Engineer: The target is a MarR family DNA-binding transcriptional regulator from Marinobacter, possibly just one domain of it: MADKEMGADRSGAWRAVVEAYQVCSNRYGATLEKCGLTTAQYEVMLVIRTLGEQATPKRIADRLLVTKGNITGVTSRLLSRELISKQAHDSDGRSMIFGLTDAGYRLLSDAQAVASEFVNQQLEPFSDAEVEIVGRLMRRMKTHLLTIDPETVVHTVSSQR

The starting design is a 73-residue minibinder: MELSPEDRRRAREAVRRVLRKYYEPEGRPEETEEVLRDADTAEKLIELVKHVAEMEEDPELERLYRYLERKYL

Co-folded model of the target and the binder:
């Protein structure tokens, strides 16, 4: 009999996910900062490059994977650093489109090469099969997590009394 | 050109208030001040007010931008 209770180590699995993410986030962020970008700045610039002439605030926010909801701050910082520019999308100025400046494009290209190497090193000790399994399990966990309503969780505990 | 001390203070405070909403919960309060430091000319500060007003869709910030635009630009 290997373990006691807790029906499969659910707390341990949860902790492993949280800790792996925290360490990854810290190390990846530190690596990108050596290139002169925060993780948020890097992600927003990647999305702006991908969207091209469709890089409106709404479309950028829709495509962000890690950075949530702080596009006003990130774009303000990127503009002040002259790494992005913006143009009015229509004549009334209610829409705007962002683009990378020449300096932004060059910095992003350098940072992207470093970010790719980080991922290579992060995954180096794992087999292709292990990488595939992790990816599949984490995507499944993400999808399920998106269905969890915090208020419902609280009410479930209260109603069990 | 230079903003009056009052207009500069008002513009900086309006921007600071908005950016702190985003950066303080992230544990990065210094990012707000770096943005403000980089806006070291009147034109840059006015453009920053415009940007924040547009991104937040905030009528009060838009009125501030229009006031600054009319007076200085």
């Amino acid at each position: 009999m290997a373990d006691k209770e807790m029906g499969a180590d659910r707390s341990g699995a949860w902790r492993a996910v949280v800790e792996a993410y925290q360490v990854c986030s810290n190390r990846y962020g530190a690596t990108l900062e050596k290139c002169g970008l925060t993780t948020a700045q890097y992600e927003v610039m990647l999305v702006i490059r991908t969207l091209g002439e469709q890089a409106t605030p709404k479309r950028i926010a829709d495509r962000l994977l890690v950075t949530k909801g702080n596009i006003t701050g990130v774009t303000s910082r990127l503009l002040s650093r002259e790494l992005i520019s913006k143009q009015a999308h229509d004549s009334d100025g209610r829409s705007m489109i962002f683009g990378l400046t020449d300096a932004g494009y060059r910095l992003l290209s350098d940072a992207q090469a470093v970010a790719s190497e980080f991922v290579n090193q992060q995954l180096e000790p794992f087999s292709d099969a292990e990488v595939e399994i992790v990816g599949r399990l984490m995507r499944r966990m993400k999808t399920h997590l998106l269905t969890i309503d915090p208020e419902t969780v609280v009410h479930t505990v209260s109603s069990q009394r | 050109m230079e903003l009056s001390p009052e207009d500069r203070r008002r513009a900086r405070e309006a921007v600071r208030r908005v950016l702190r909403k985003y950066y303080e919960p992230e544990g990065r309060p210094e990012e707000t001040e770096e943005v403000l430091r980089d806006a070291d000319t009147a034109e840059k500060l006015i453009e920053l007010v415009k940007h924040v007003a547009e991104m937040e869709e905030d009528p009060e910030l838009e009125r501030l931008y229009r006031y600054l635009e009319r007076k200085y630009l």

How does it sit?

Analyst: All structures and outcomes here are computed predictions, with no experimental confirmation. The binder's three helices meet a target helix that includes T72, G73, S76 and R77. Binder L19, Y22, V52, M55 and E56 gather around target T72, while binder E31, E34 and D38 form salt bridges with target R77. Farther out, binder H51 and E54 reach target K86 on a strand, and binder R28 pairs with target E33.

Engineer: The first round changes V to Y at position 52, in binder helix 3, where valine rests against target T72. What happens?

Analyst: Predicted affinity decreases sharply, and no reliable binding arrangement emerges. Tyrosine is probably too large for the space valine fills.

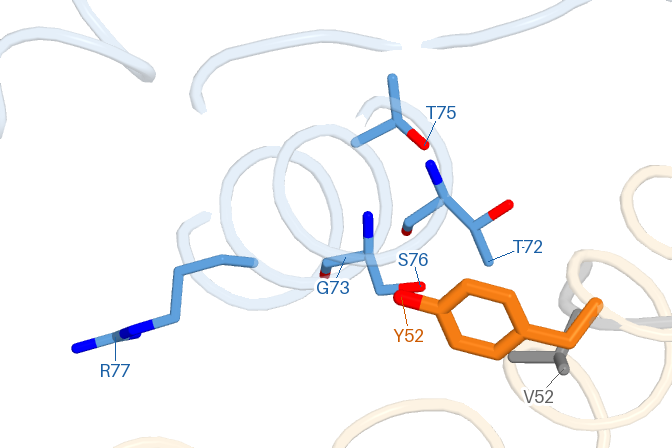
V to Y at position 52, overlaid on the earlier pose, with the old side chain gray, the new one orange, and target residues including T72 and S76 blue. Throughout, dashed lines are the polar contacts of just the one model drawn; the discussion ignores those that don't recur across predictions.

Engineer: What about H to L at position 51? This histidine hydrogen bonds to target T75 and K86 and contacts target S76, L79 and F98.

Analyst: The predicted effect is strongly negative, leaving the binder's placement uncertain. Leucine offers hydrophobic surface but cannot make those hydrogen bonds, which may anchor helix 3.

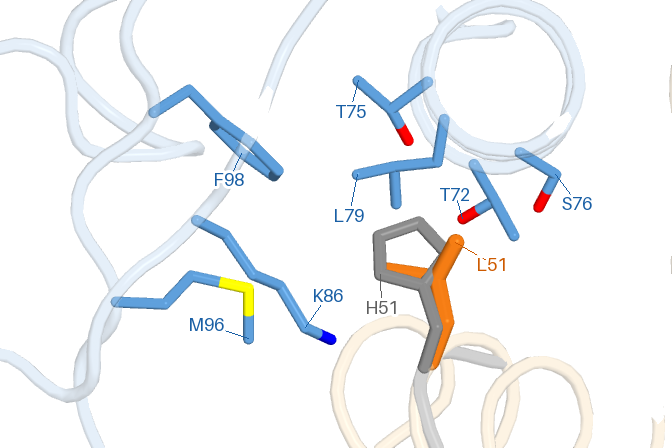
H to L at position 51, overlaid on the earlier pose near target T75, K86 and F98.

Engineer: In helix 2, E to M at position 31 replaces a salt bridge partner of target R77. How does it fare?

Analyst: Predicted affinity decreases. Methionine only grazes target T38 and Q41, apparently a poor exchange for a charge pair.

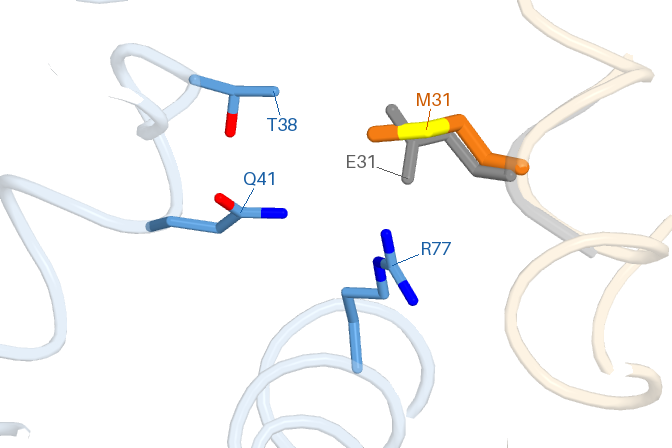
E to M at position 31, with target T38, Q41 and R77.

Engineer: And Y to L at position 23, in helix 1? The tyrosine lies against target G73 and hydrogen bonds to its backbone.

Analyst: The predicted effect is negative. Leucine finds no lasting contact, and binder R28 and E31 lose their salt bridges, although binder Y22 and M55 gain contacts with target G69 and K68, respectively. Glycine leaves the backbone exposed, and a flat ring probably covers it better.

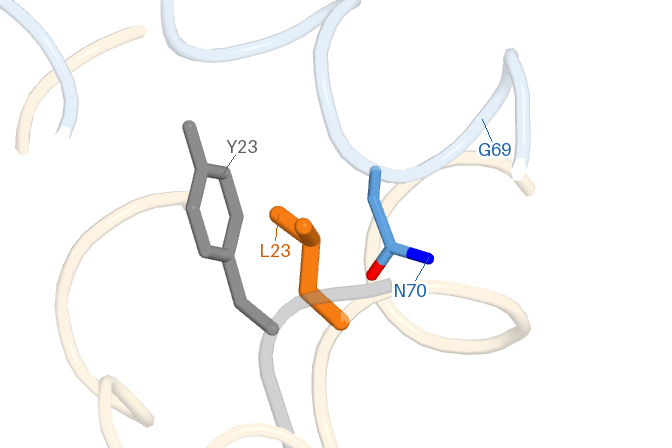
Y to L at position 23, with the old binder overlaid on the new pose near target G69 and N70.

Engineer: Next is E to Y at position 47, where the helix 3 glutamate just brushes target K86.

Analyst: Predicted affinity decreases, and the binder has no dependable placement. So faint a contact hardly explains this, though a bulky ring may suit the site poorly.

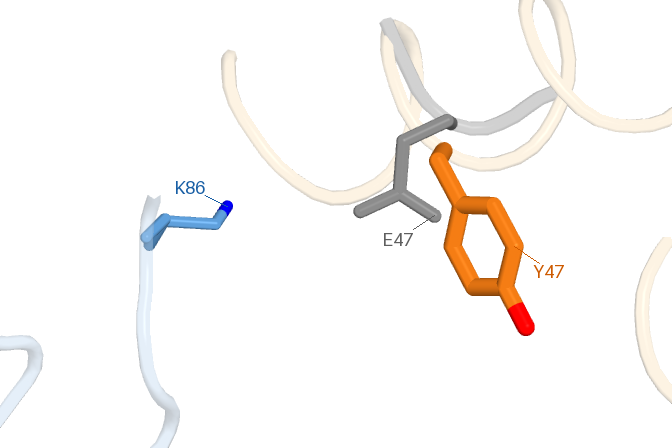
E to Y at position 47, beside target K86.

Engineer: What does L to H at position 19 do? That helix 1 leucine leans on target T72.

Analyst: Its predicted effect is negative. Histidine sits against target G73 instead, and binder D38 stops packing against target S80. Binder Y22 gains contact with target G69 and binder E57 pairs with target K68, but these apparently cannot make up for losing the nonpolar leucine.

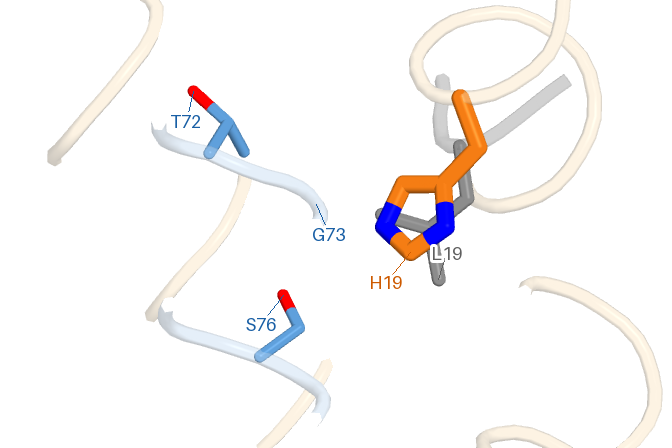
L to H at position 19, with target T72, G73 and S76.

Engineer: On the same helix comes Y to W at position 22, where tyrosine touches target N70 and T72.

Analyst: Predicted affinity decreases. Tryptophan lies against target G69 and N70 and hydrogen bonds to the G69 backbone, while binder E57 pairs with target K68. The larger ring no longer touches target T72, which may outweigh those gains.

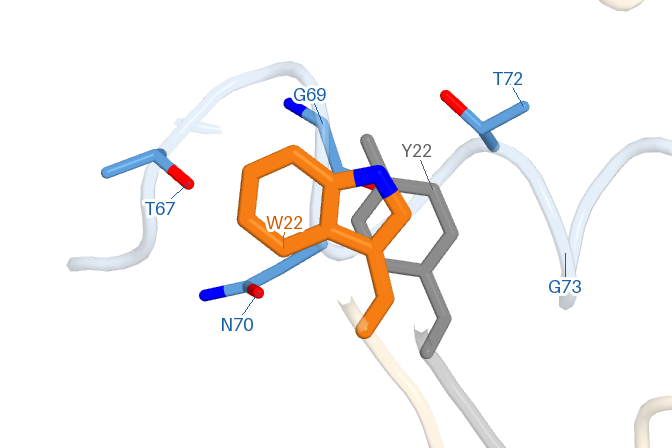
Y to W at position 22, with target G69, N70 and T72.

Engineer: How about V to W at position 35? This helix 2 valine nestles against target S76 and R77.

Analyst: There is a large decrease in predicted affinity, with no trustworthy arrangement of the complex. The helices probably approach too closely here to admit tryptophan.

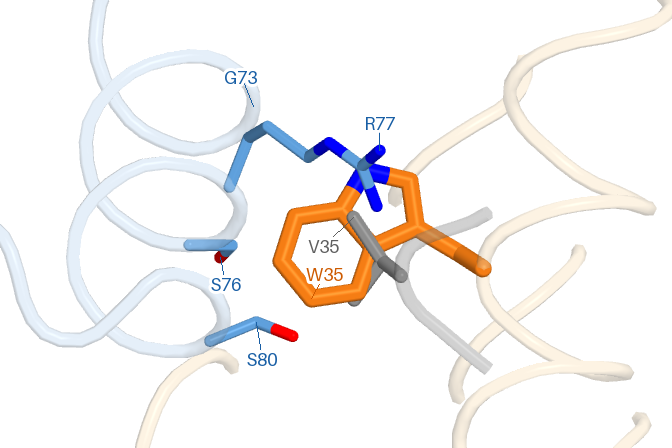
V to W at position 35, with target G73, S76, R77 and S80.

Engineer: Then M to Y at position 55, in helix 3, where methionine fits against target P57, I71 and T72?

Analyst: The predicted effect is strongly negative, and the binding geometry is unresolved. A flexible methionine can plausibly follow this surface where a rigid ring cannot.

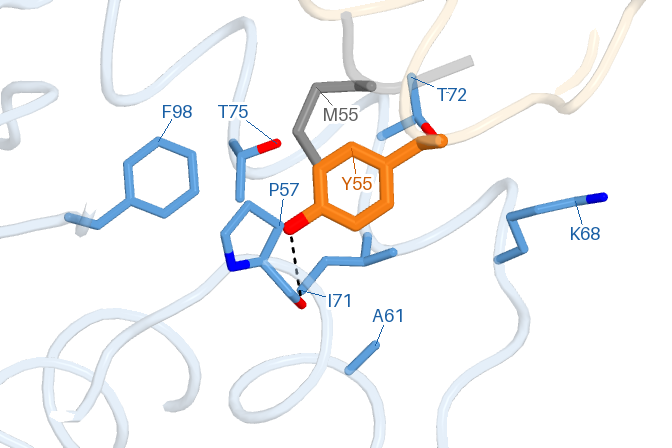
M to Y at position 55, with target P57, I71 and T72.

Engineer: This round tries L to V at position 48, a helix 3 residue in only glancing contact with target S76.

Analyst: Predicted affinity is essentially unchanged. Valine keeps no regular target contact, while binder Y22 engages target G69 and binder E57 pairs with target K68. The position seems peripheral, and the starting design remains the current lead.

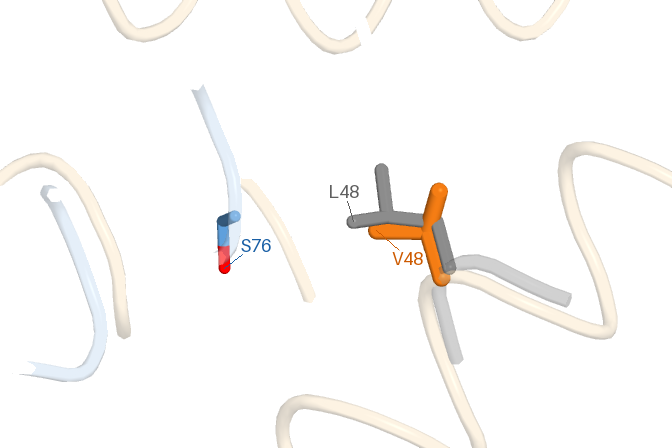
L to V at position 48, beside target S76.

Engineer: Back at the valine touching target S76 and R77, what about V to D at position 35?

Analyst: Predicted affinity decreases steeply, and no convincing complex forms. Despite the nearby arginine, burying a charge likely costs too much. Together with the tryptophan result, this suggests a need for something both small and nonpolar.

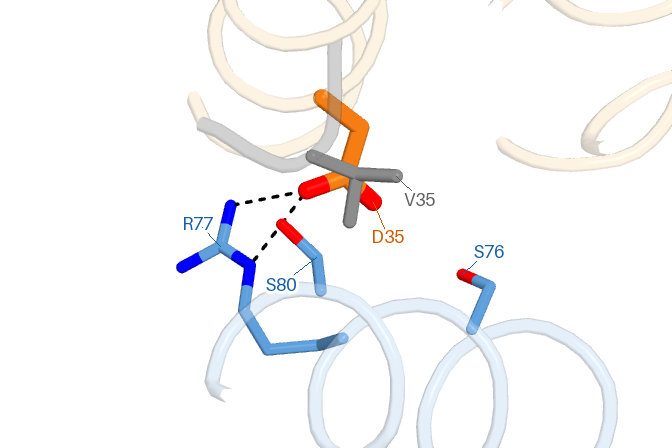
V to D at position 35, with target S76, R77 and S80.

Engineer: Next door is E to W at position 34. The glutamate lies along target R77 and forms a salt bridge with it.

Analyst: Predicted affinity increases, making this the current lead. Tryptophan gives up the bridge but still rests on target R77, and broad aromatic rings often pair well with arginine, which may explain the gain. Binder Y22 also contacts target G69 and binder E57 pairs with target K68, although binder R37 now brings a like charge near target R77.

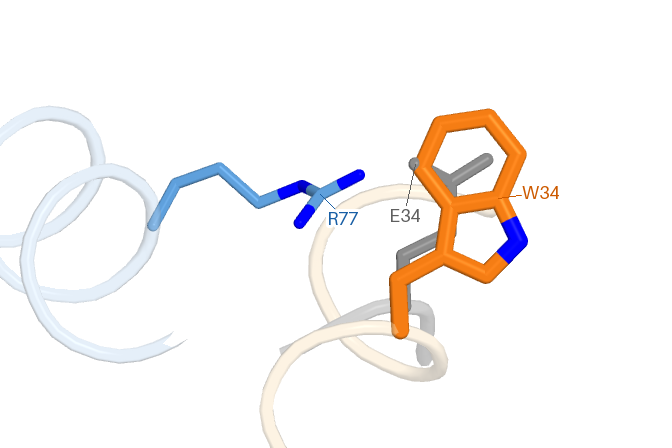
E to W at position 34, beside target R77.

Engineer: With binder W34 carried forward, what does E to Q at position 56 do? This helix 3 glutamate touches and hydrogen bonds to target T72.

Analyst: The predicted effect is positive, and the mutation joins the current lead. Glutamine keeps those contacts and adds a hydrogen bond to the backbone of target G69, probably because its amide can donate one where a carboxylate cannot. Binder E47 gains a salt bridge with target K86, and binder E54 and M55 engage target K68, though M55 loses contact with target M96 and F98.

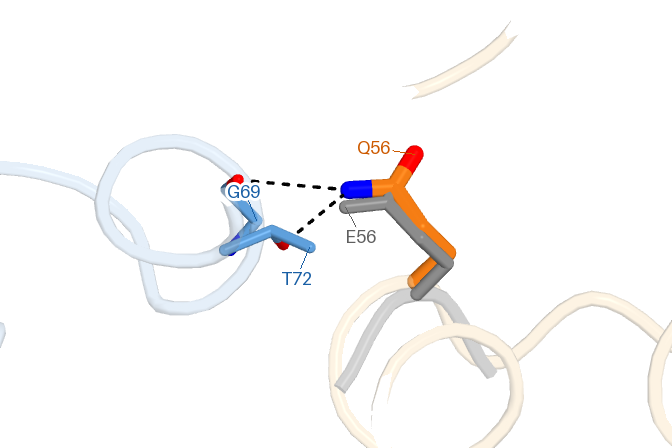
E to Q at position 56, with target G69 and T72.

Engineer: What about E to Y at position 31, where glutamate still pairs with target R77?

Analyst: Predicted affinity decreases greatly, and the binder cannot be placed with confidence. Both methionine and tyrosine fall short here, suggesting that this position needs its negative charge.

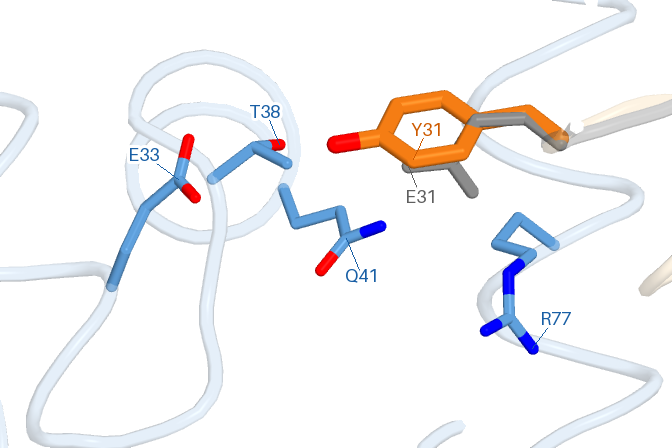
E to Y at position 31, overlaid on the earlier pose near target E33, T38, Q41 and R77.

Engineer: And V to A at position 18? The helix 1 valine scarcely reaches target T72.

Analyst: The predicted effect is strongly negative. Alanine has no persistent target contact, but that small loss does not explain the result. Valine may help hold the binder's own helices together.

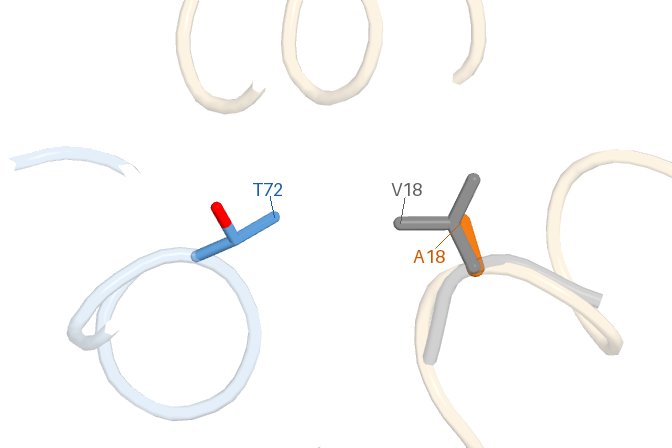
V to A at position 18, near target T72.

Engineer: Now E to I at position 47, whose glutamate forms a salt bridge with target K86 in the current lead.

Analyst: Predicted affinity decreases sharply. Isoleucine makes no stable contact with the target. The bridge is gone, but the larger cost may come from putting a branched hydrophobic side chain in a polar setting.

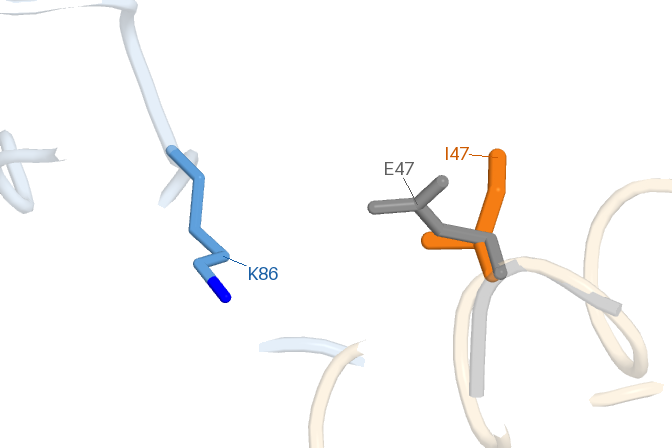
E to I at position 47, beside target K86.

Engineer: In the loop between binder helices 1 and 2, how does R to Q at position 28 fare? The arginine forms a salt bridge with target E33.

Analyst: Its predicted effect is strongly negative. Glutamine holds no consistent contact with the target. Being shorter and uncharged, it probably cannot tether the loop to target E33 as arginine does.

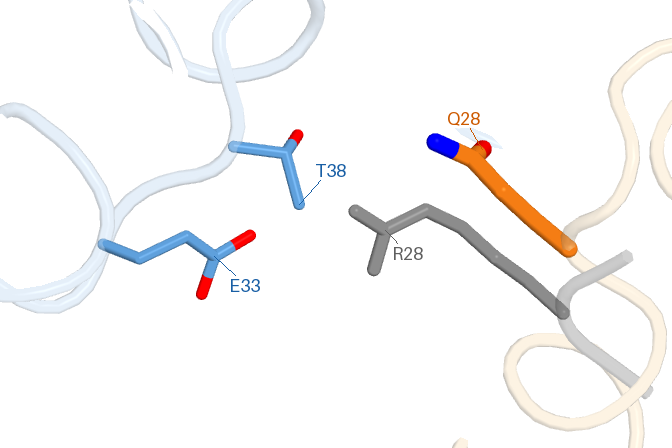
R to Q at position 28, with target E33 and T38.

Engineer: What follows from Y to F at position 23? Tyrosine covers target G73 and hydrogen bonds to its backbone.

Analyst: Predicted affinity increases, so the current lead takes this mutation too. Phenylalanine stays against target G73 without the hydrogen bond, and binder Y22 picks up contact with target T72. Given the leucine result, the aromatic ring appears to matter, while the hydroxyl is dispensable.

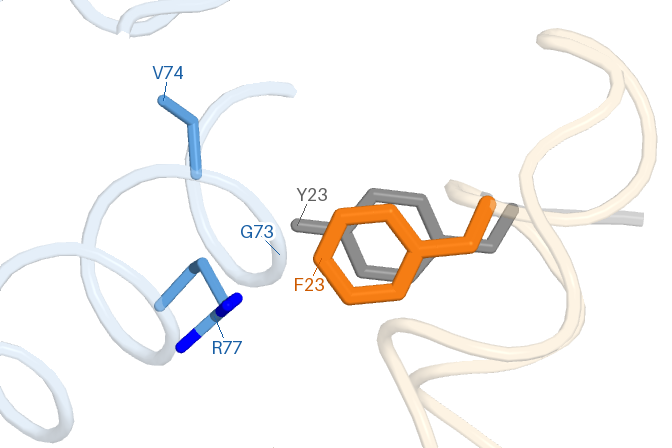
Y to F at position 23, with target G73, V74 and R77.

Engineer: And E to Q at position 47, replacing the glutamate that pairs with target K86?

Analyst: The predicted effect is about neutral, so the current lead keeps its glutamate. Glutamine makes no sustained target contact, which suggests the salt bridge contributes little. Set beside tyrosine and isoleucine, it points to a preference for a flexible polar side chain, charged or not.

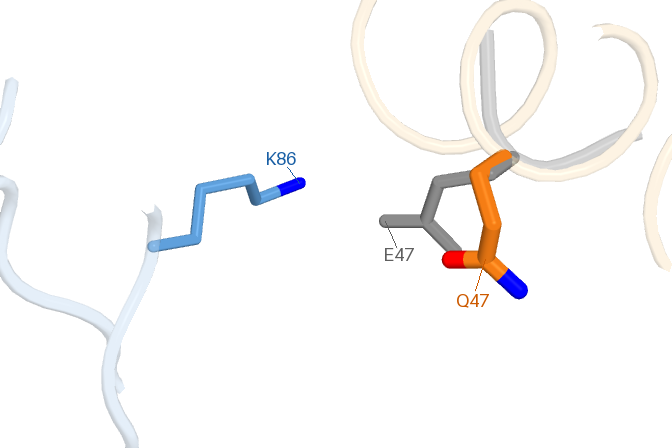
E to Q at position 47, beside target K86.

Engineer: Which design comes out best overall?

Analyst: The one combining E to W at position 34, E to Q at position 56 and Y to F at position 23. Its predicted affinity is far above that of the starting design, and its interface is modelled with confidence. Its sequence is: MELSPEDRRRAREAVRRVLRKYFEPEGRPEETEWVLRDADTAEKLIELVKHVAEMQEDPELERLYRYLERKYL

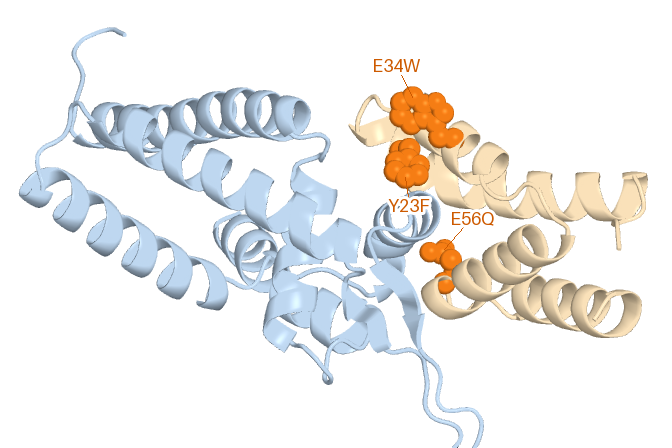
The whole final complex, with the target pale blue, the binder pale orange, and the changed binder side chains F23, W34 and Q56 as orange spheres.

Engineer: So what does this target want from a binder?

Analyst: The predictions favor a close fit along the target helix from G69 to S80. That means small nonpolar side chains at binder positions 35 and 52, leucine at 19, flexible methionine at 55, tyrosine at 22, and phenylalanine at 23 over target G73. Target R77 is best met by binder E31 and D38 together with a broad aromatic ring at position 34. The favored polar anchors are binder H51 against target T75 and K86, binder Q56 against target G69 and T72, and binder R28 against target E33.

They disfavor bulky rings at binder positions 35, 52 and 55, an acid at 35, and removing the charge at 28 or 31. They also favor keeping position 47 polar and position 18 a valine, even though neither seems to owe much to direct contact with the target.